Side-chain swaps in a minibinder for arginine N-succinyltransferase

The target is arginine N-succinyltransferase from Alphaproteobacteria.

Target sequence: MEKTLRCLAGDPTSHRLLFVAEHAGEIAGISSIIPRLGVDRPFYSFKRSRHTRHASRPKLTVTYETLQLTTDFDGYTELATLYVAPQARGSGFARLLSLGRLAYIANHRTAFDDRLMADIRGWFDADGESPFWTHLTSKFIDVPYDQADKLCMNDGHFIDQLLPSLPIFLNLLPETVSRCVGRPNDNSAGAVKLLEGTGFRRTDLCDVFDGGPSMVCETDRTLIARTVTAVQGVTAAALQSALVFGGQGADFRATIGLADWGSQRVSRDVVDELATEILTMARIDAEVMP

Starting binder sequence: MDLFERMIKYLKKFIKLLKDKNKEIYELLEKLLEFLKKEYNNGFKEAILIAFDELFDVVFDILANGDYFDKYRDKLSDIRKDYRDFFRDGRRRR

Modelled complex:
């Protein structure tokens, strides 16, 4: 029995899309898409910039970095929440939940922006604390970290009212803060590798709460988008992997299953699992391309 | 009452309205609700609360786009308003 990704939304233009991964009738995880950031309220990030100053007498050069609040991701499509239950981890659900969203986007392309982003959870120490939060963001936002994210979901003006619009000089903060900027959580290395493998790159932008790196990709330049092709039928000789999907809105289904790329055919069990007439397949591994 | 428990209560009200409208979606939503409840109790509260807010909007959109919405329009709007007001005021419960 294959692992199957489904979308709960009937309308791909909903302001949020929620996906569920199932295996043998059991839910193993969720993921989501926000089709367009910045609609109801601005989407805020910190942008890291490097600055160099020169003196001629004496001859001195100083370099430092700043963080500045920005809305550069307004209008982007976001690959948002992704959660896999602990008992289901290591079984391929994260890959399906992550990359299956790109299949949904390819199958509903006009509903999404030309630009994708994802915020990766920032680095936390062994005690479960974020030095970025502790030494920087909490100085302006006087609530526990786990509550700040919830508050942003309800009222986007929260950031406008509290975080400064002026540059924040990283050289004036503990070095541990600077090392957190753009640093993913130790548990997020797999998610970063999945996204990089499909064409995402890290940026100079980071999450305002924990400093985690923001990653981007052009929507039509992901491995999934570049390699979509029609499934031509079924074969018993399917030995390669493919992301296979079909259906619209709430009827969308995706799985990672066996395929034969030369014939554009998939195994019978993939067709039976997805139960739709028209299927599309895409590559999920960056093989040596001709 | 815990914010999570109140969110579950509101979602159950909305999901119950779907029972006769779309049996397949209703059954999936019930499964998802049970999943989210289990994972919240396992300590992944932030991710699960975000998922609940996203689920709430999806369920409301399904109901709002059907003939069922016309019959219960005022009740659905009131429940959504109460959910949104409660979620936004959750910090008061600290």
């Amino acid at each position: 029995m294959e692992k199957t990704l489904r979308c709960l939304a009937g309308d791909p233009t909903s302001h949020r899309l929620l996906f569920v991964a199932e295996h043998a009738g059991e839910i193993a995880g969720i993921s989501s898409i926000i089709p367009r950031l910045g609609v109801d309220r601005p989407f805020y990030s910190f942008k890291r910039s490097r600055h160099t100053r020169h003196a001629s007498r004496p001859k001195l050069t100083v370099t430092y970095e700043t963080l500045q609040l920005t809305t550069d991701f307004d209008g982007y499509t976001e690959l948002a929440t992704l959660y896999v239950a602990p008992q289901a981890r290591g079984s391929g659900f994260a890959r399906l939940l992550s990359l299956g969203r790109l299949a949904y986007i390819a199958n509903h392309r006009t509903a999404f922006d030309d630009r994708l982003m994802a915020d990766i959870r920032g680095w936390f120490d062994a005690d479960g604390e974020s030095p970025f939060w502790t030494h920087l963001t909490s100085k302006f936002i006087d609530v526990p970290y786990d509550q700040a994210d919830k508050l942003c979901m309800n009222d986007g003006h929260f950031i406008d009212q509290l975080l400064p619009s002026l540059p924040i000089f990283l050289n004036l903060l503990p070095e541990t803060v600077s090392r957190c900027v753009g640093r993913p959580n130790d548990n997020s290395a797999g998610a970063v590798k999945l996204l990089e493998g499909t064409g995402f790159r890290r940026t100079d932008l980071c999450d305002v709460f924990d400093g985690g790196p923001s990653m981007v990709c052009e929507t039509d330049r992901t491995l999934i988008a570049r390699t979509v092709t029609a499934v031509q039928g079924v074969t018993a000789a399917a030995l390669q992997s493919a992301l296979v999907f079909g259906g619209q809105g709430a009827d969308f289904r995706a799985t990672i299953g066996l395929a034969d790329w030369g014939s554009q055919r998939v195994s019978r069990d993939v067709v039976d699992e997805l139960a739709t007439e028209i299927l599309t397949m895409a590559r999920i591994d960056a093989e040596v391309m001709p | 009452m815990d914010l999570f428990e109140r969110m579950i209560k509101y979602l159950k009200k909305f999901i119950k309205l779907l029972k006769d409208k779309n049996k397949e979606i209703y059954e999936l939503l019930e499964k998802l609700l049970e999943f989210l409840k289990k994972e919240y109790n396992n300590g992944f509260k932030e991710a699960i609360l975000i998922a609940f807010d996203e689920l709430f909007d999806v369920v409301f959109d399904i109901l709002a786009n059907g003939d069922y919405f016309d019959k219960y329009r005022d009740k659905l709007s009131d429940i959504r308003k109460d959910y949104r007001d409660f979620f936004r005021d959750g910090r008061r419960r600290r």

Every structure and binding effect here is computed rather than measured.

1. Q: The starting binder is the first baseline. Its Ile50 grazes target Thr81, while its Lys13 and Arg84 make no lasting target contact. What is the verdict on the swaps Lys13Asp, Ile50Gln and Arg84Tyr?
A: Predicted to be about neutral, so the baseline stays. Gln50 still grazes target Thr81, and the other two remain unengaged. These positions probably tolerate change because they contribute little to this interface.

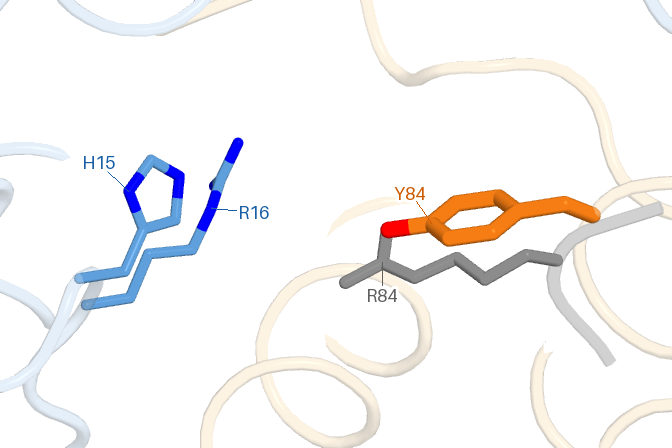
Arg84Tyr with target His15 and Arg16, showing the old side chain in gray, the new one in orange and target residues in blue. Throughout, dashed lines are the polar contacts of just the one model drawn; the discussion ignores those that don't recur across predictions.

2. Q: On binder helix 2, Glu24 forms salt bridges with target Arg6 and Arg253, while Glu39 hydrogen-bonds to target Tyr83 and rests against it and Ala85. Binder Leu49 has no regular partner. How do Glu24Tyr, Glu39Met and Leu49Trp affect affinity?
A: Predicted affinity decreases sharply, and the swaps are dropped. The binder cannot be placed reliably, so its new contacts are unknown. Tyrosine lacks the charge to pair with arginines and methionine is a poor hydrogen-bond acceptor, so losing either glutamate could matter.

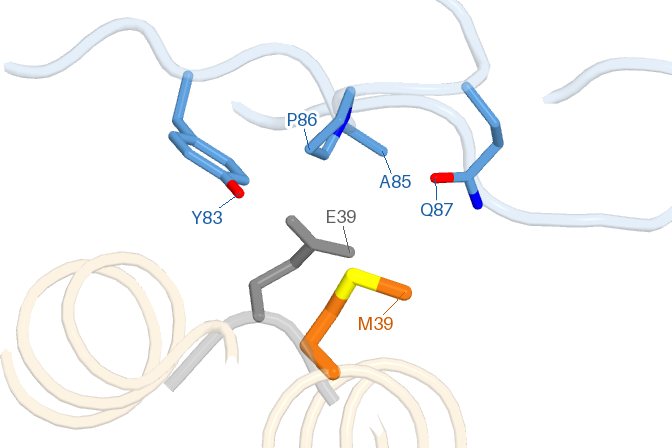
Glu39Met with target Tyr83, Ala85, Pro86 and Gln87.

3. Q: Binder Leu28 leans on target Leu8. Binder Lys31 pairs with target Glu22, hydrogen-bonds to the Gly25 backbone and lies along Ile27. Binder Ile50 grazes target Thr81. Is the Leu28Gly, Lys31Glu, Ile50Leu variant a gain, a loss or neutral?
A: A predicted loss, so the baseline holds. Gly28 hardly reaches target Leu8, and Leu50 still only grazes Thr81. Glu31 pairs with target Arg6, which binder Glu24 releases, but sits near the negative charge of target Glu22. Repulsion and the missing leucine side chain probably outweigh the packing gained elsewhere.

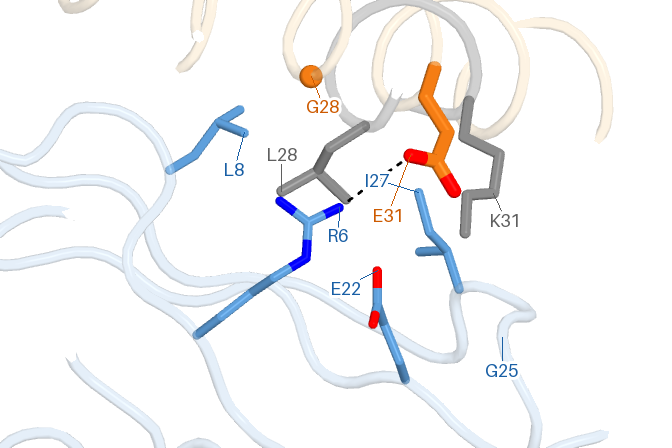
Lys31Glu and Leu28Gly with target Arg6, Leu8, Glu22, Gly25 and Ile27.

4. Q: Binder Phe35, on helix 2, nestles among target Ile27, Ala28, Gly29, Tyr83 and Ala85. Binder Glu24 pairs with target Arg6 and Arg253, and binder Glu46 with target Arg121. What is the verdict on Glu24Trp, Phe35Glu and Glu46Asn?
A: Strongly detrimental in the prediction, and nothing is kept. No dependable binding arrangement emerges. A carboxylate likely suits the largely nonpolar Phe35 site poorly, though the other swaps also remove charges that form salt bridges.

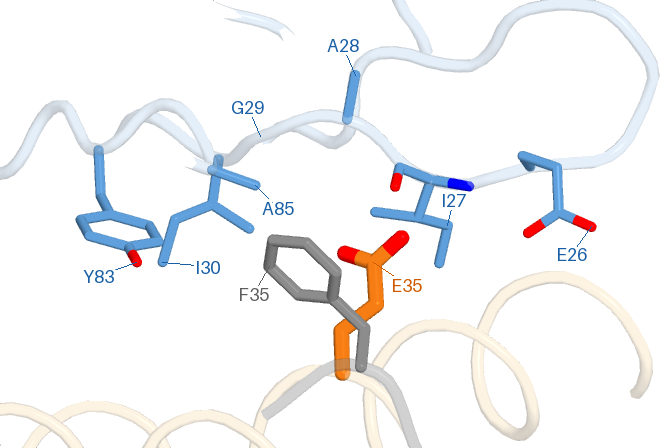
Phe35Glu, overlaid on the baseline pose, with target Ile27, Ala28, Gly29, Tyr83 and Ala85.

5. Q: Binder Leu29 rests against target Leu8, which binder Ile62 just brushes. Binder Ala47, on helix 3, meets target Tyr83. How do Leu29Ser, Ala47Met and Ile62Thr affect affinity?
A: Predicted affinity increases, and all three swaps enter the baseline. Met47 lies against target Tyr83, while Ser29 and Thr62 only brush target Leu8 and Ala9, respectively. Binder Leu32, Val58 and Arg92 pick up target Leu18, Ala9 and Tyr145, in that order. Methionine's long, flexible side chain may cover the aromatic ring better than alanine, but this round does not isolate it.

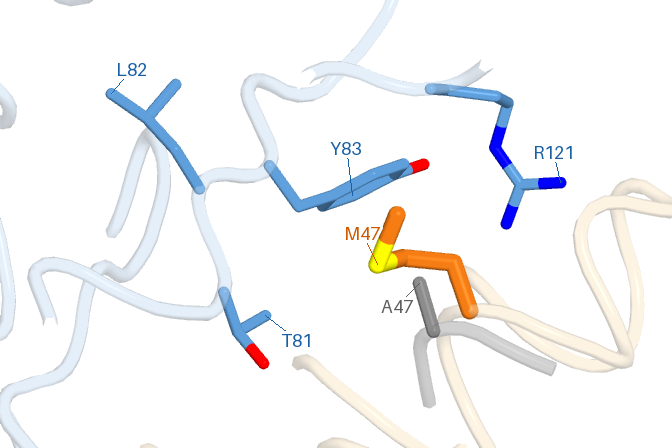
Ala47Met with target Thr81, Leu82, Tyr83 and Arg121.

6. Q: Binder Leu28 now contacts target Arg6, Leu8 and Val20. Binder Phe35 sits among target Ile27, Ala28, Tyr83 and Ala85, and binder Leu55 meets target Leu18. Is the Leu28Phe, Phe35Ala, Leu55Phe variant a gain, a loss or neutral?
A: A large predicted loss, leaving the baseline unchanged. The modelled complex is too uncertain to read contacts from. Alanine probably leaves the Phe35 site underfilled, and the two new rings may crowd the target's strands.

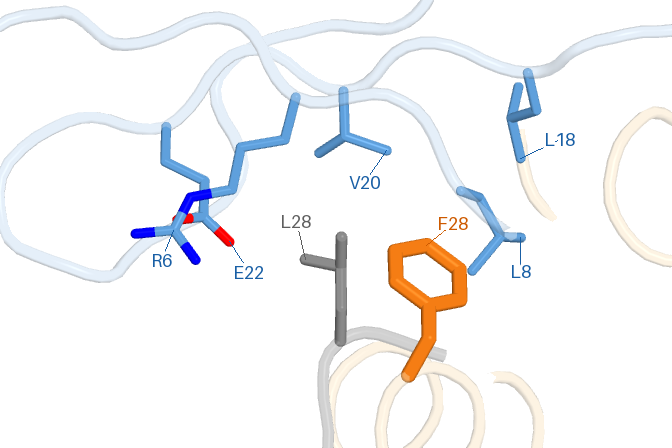
Leu28Phe with target Arg6, Leu8, Leu18, Val20 and Glu22.

7. Q: Binder Leu28 contacts target Arg6, Leu8 and Val20. On binder helix 3, Ala51 skims target Ile30 and Val58 meets target Leu8 and Ala9. What is the verdict on Leu28Ala, Ala51Ile and Val58Lys?
A: Predicted to be strongly detrimental, so the swaps are discarded. Ala28 retains only target Leu8. Ile51 reaches target Ile30, Thr81 and Tyr83, and Lys58 hydrogen-bonds to target Ser14 and the Arg16 backbone. The binder shifts, and its Arg92 loses target Tyr145 and Asp149. The new contacts apparently cannot repay this displacement and the thinner nonpolar cover around target Leu8.

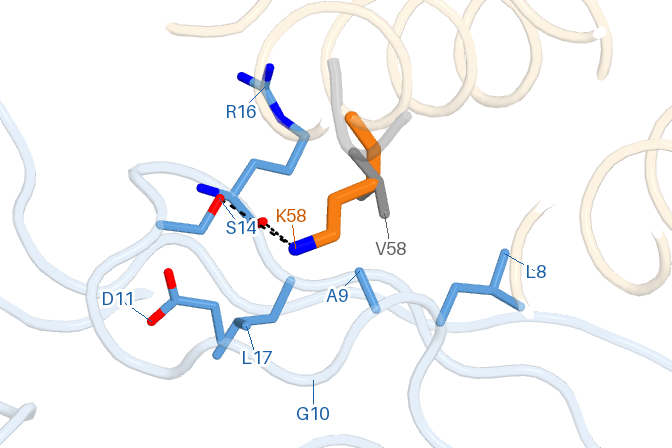
Val58Lys with target Leu8, Ala9, Ser14 and Arg16.

8. Q: Binder Ile25 skims target Leu8, and binder Lys31 engages target Glu22, Gly25 and Ile27. Binder Phe35 occupies its site by target Ile27 and Tyr83. How do Ile25Val, Lys31Ile and Phe35Glu affect affinity?
A: Computed affinity decreases greatly, and the baseline stands. No trustworthy pose is found. Isoleucine cannot reproduce lysine's polar bonds, and glutamate replaces a hydrophobic ring with a charge. This result, like those of rounds 4 and 6, suggests that Phe35 is an anchor, although it is never swapped alone.

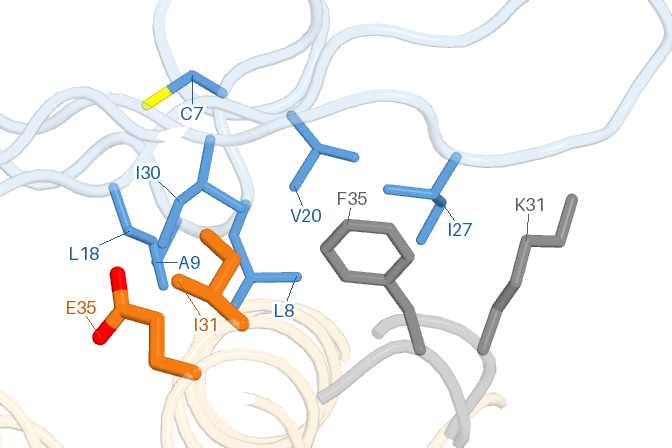
Phe35Glu and Lys31Ile, overlaid on the baseline pose, with target Leu8, Leu18, Val20, Ile27 and Ile30.

9. Q: Binder Leu28 contacts target Arg6, Leu8 and Val20. Phe44, in a binder loop, rests on target Tyr83 and Pro86, and binder Asp89 lies near the similarly charged target Asp149. Is the Leu28Tyr, Phe44Met, Asp89Lys variant a gain, a loss or neutral?
A: A predicted loss, and it is set aside. Tyr28 hydrogen-bonds to target Arg6 and Glu22 but leaves Val20. Met44 keeps only target Tyr83, and Lys89 meets target Tyr145. As the binder shifts, its Arg92 loses target Tyr145 and Asp149, and its Asp85 approaches that aspartate. The repulsion seems to have merely moved, at some cost in packing.

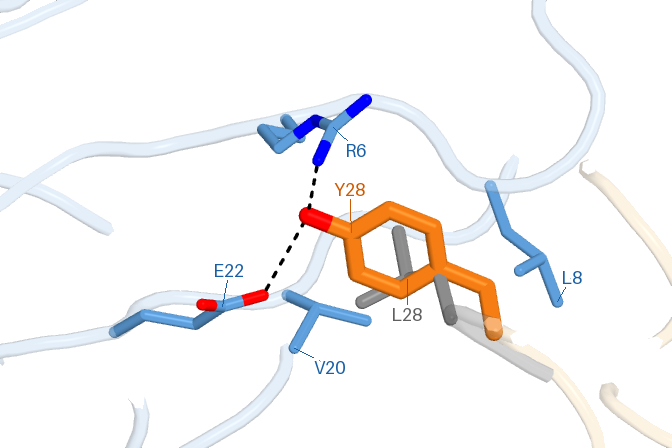
Leu28Tyr with target Arg6, Leu8, Val20 and Glu22.

10. Q: Binder Leu3, on helix 1, and Phe52, on helix 3, have no consistent target partners. Binder Val58 meets target Leu8 and Ala9. What is the verdict on Leu3Tyr, Phe52Leu and Val58Ala?
A: Predicted to be beneficial, and this variant becomes the baseline. Tyr3 reaches target Lys150 and Met153, Ala58 keeps target Leu8, and Leu52 stays unengaged. The pose shifts: binder Asn42 gains target Pro86, binder Glu46 gains target Cys152, and binder Phe44 trades target Tyr83 and Pro86 for Arg121. Binder Glu54 loses a salt bridge to target Arg16. Broader contact with the target helix carrying Met153 may explain the improvement, but no single swap can be credited.

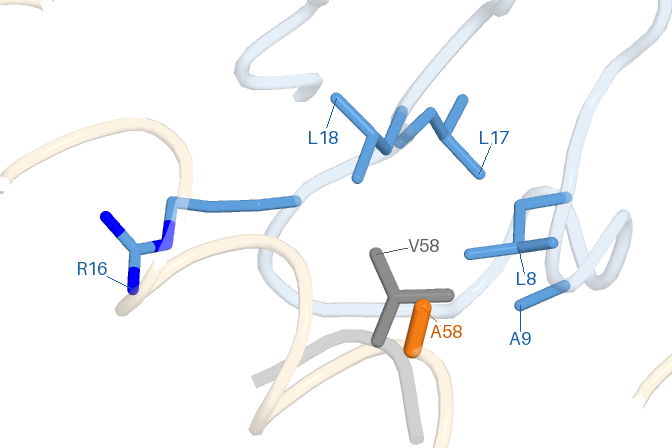
Val58Ala with target Leu8, Ala9, Arg16, Leu17 and Leu18.

11. Q: Binder Leu28 now rests on target Leu8, and binder Leu32 on target Leu18, Val20 and Ile27. Binder Asn65 brushes target Asp11. How do Leu28Phe, Leu32Ile and Asn65Asp affect affinity?
A: Predicted affinity decreases, so the baseline is retained. Phe28 spans target Arg6, Leu8 and Val20, while Ile32 exchanges target Ile27 for Leu8. Asp65 puts a negative charge beside target Asp11, and the shifted binder loses the salt bridge from its Glu24 to target Arg253. These electrostatic costs may outweigh the added packing.

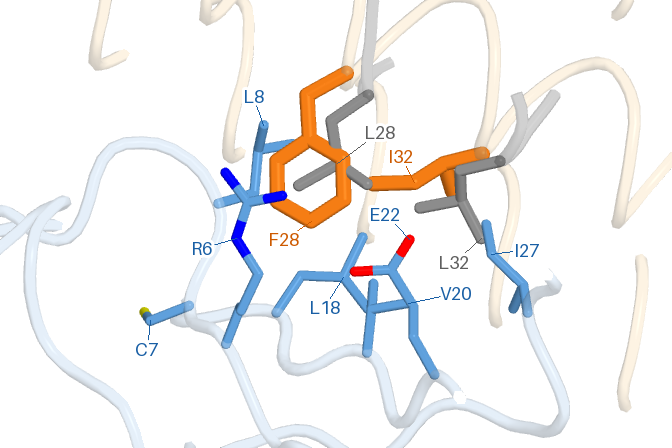
Leu32Ile and Leu28Phe with target Arg6, Leu8, Leu18, Val20 and Ile27.

12. Q: Binder Leu28 touches target Leu8, binder Lys31 engages target Glu22, Gly25 and Ile27, and binder Ser77 has no stable target contact. Is the Leu28Phe, Lys31Arg, Ser77Arg variant a gain, a loss or neutral?
A: A modelled loss, and it is not carried forward. Phe28 adds target Arg6 and Val20, Arg31 preserves the lysine's interactions, and Arg77 finds no partner. The contacts do not explain this result.

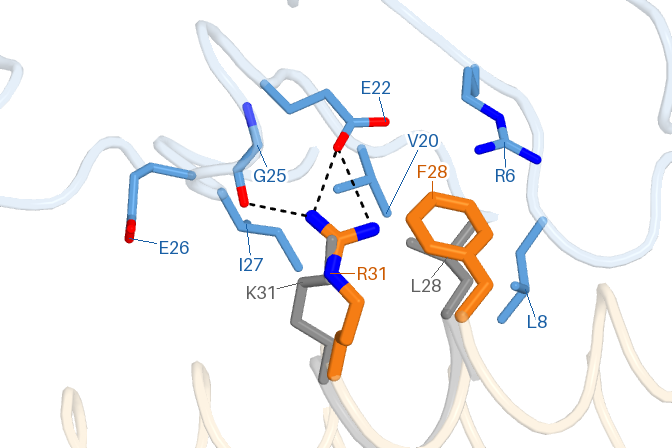
Leu28Phe and Lys31Arg with target Arg6, Leu8, Val20, Glu22, Gly25 and Ile27.

13. Q: Binder Leu28 touches target Leu8, and binder Thr62 now lacks a regular partner. Binder Arg88, on helix 4, lies against target Asp155 and near the positive Arg16. What is the verdict on Leu28Tyr, Thr62Ile and Arg88His?
A: Detrimental by prediction, so the baseline remains. Tyr28 contacts target Arg6, Leu8 and Val20 and hydrogen-bonds to Glu22. Ile62 meets target Ala9, while His88 only skims target Met153. The binder moves, restoring its Glu54 salt bridge to target Arg16 but separating its Tyr3 from target Met153 and its Glu24 from target Arg253. A ring at position 28 may win local contacts while disturbing the wider fit.

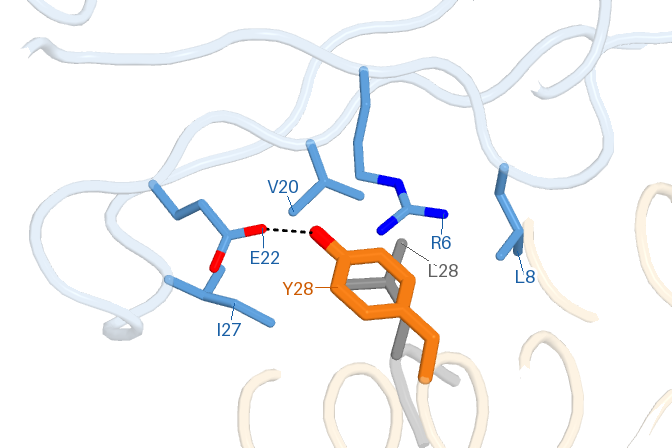
Leu28Tyr with target Arg6, Leu8, Val20, Glu22 and Ile27.

14. Q: Binder Glu24 pairs with target Arg6 and Arg253, close to Asp251. Binder Met47 covers target Tyr83, and binder Arg93 sits near the positive target Lys150. How do Glu24Asp, Met47Glu and Arg93Asn affect affinity?
A: Expected affinity decreases, and the swaps are dropped. In a shifted pose, Asp24 holds only target Arg6, Glu47 merely skims target Thr81, Tyr83 and Arg121, and Asn93 brushes target Asp207. Aspartate may be too short to span both arginines, and glutamate probably suits the tyrosine ring less well than methionine.

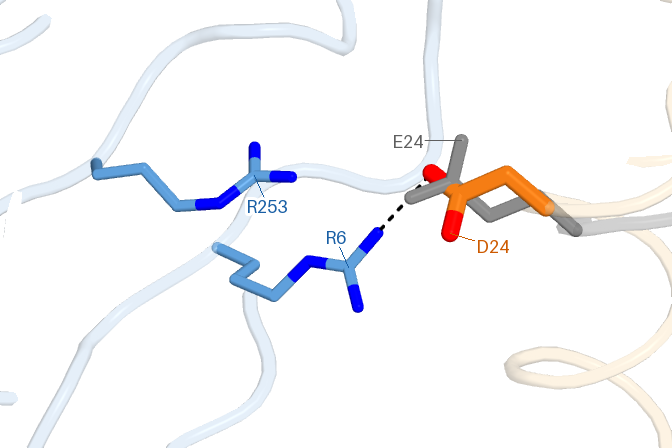
Glu24Asp with target Arg6 and Arg253.

The best design is the round 10 variant, predicted to bind far better than the start. It carries Leu29Ser, Ala47Met and Ile62Thr from round 5, plus Leu3Tyr, Phe52Leu and Val58Ala.

Final binder sequence: MDYFERMIKYLKKFIKLLKDKNKEIYELSEKLLEFLKKEYNNGFKEMILIALDELFDAVFDTLANGDYFDKYRDKLSDIRKDYRDFFRDGRRRR

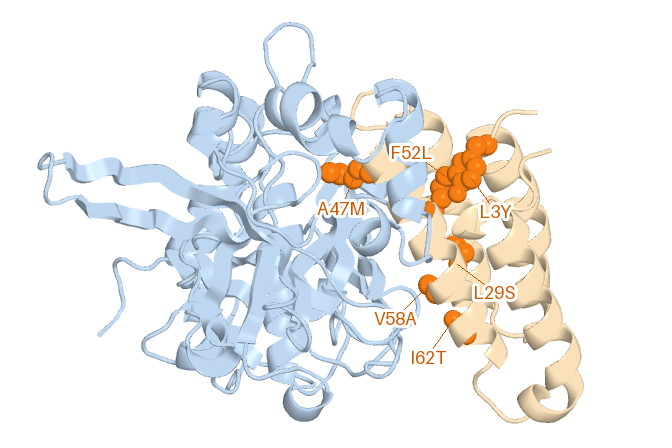
The whole final complex, with the target in pale blue, the binder in pale orange and side chains that differ from the start as orange spheres.

For this target, the predictions favor a nonpolar center on binder helix 2: aromatic Phe35 by target Ile27 and Tyr83, Leu32 over target Leu18 and Val20, and medium-sized Leu28 against target Leu8. Around it they favor polar partners, with binder Glu24 for target Arg6 and Arg253, Lys31 for target Glu22, and Glu39 for target Tyr83. On binder helix 3, the favored design sets nonpolar Met47 and Ile48 against target Tyr83, small Ala58 by target Leu8, and acidic Asp53 and Asp57 beside target Arg16. Binder Tyr3 extends the interface onto target Lys150 and Met153.

Because the swaps come in groups, the cautions are inferences. The predictions disfavor replacing binder Phe35, shrinking Leu28 or making it aromatic, shortening or neutralizing Glu24, putting charge at binder positions 47 or 58, and placing acids beside target Glu22 or Asp11. They favor preserving the overall fit above collecting extra contacts at one position.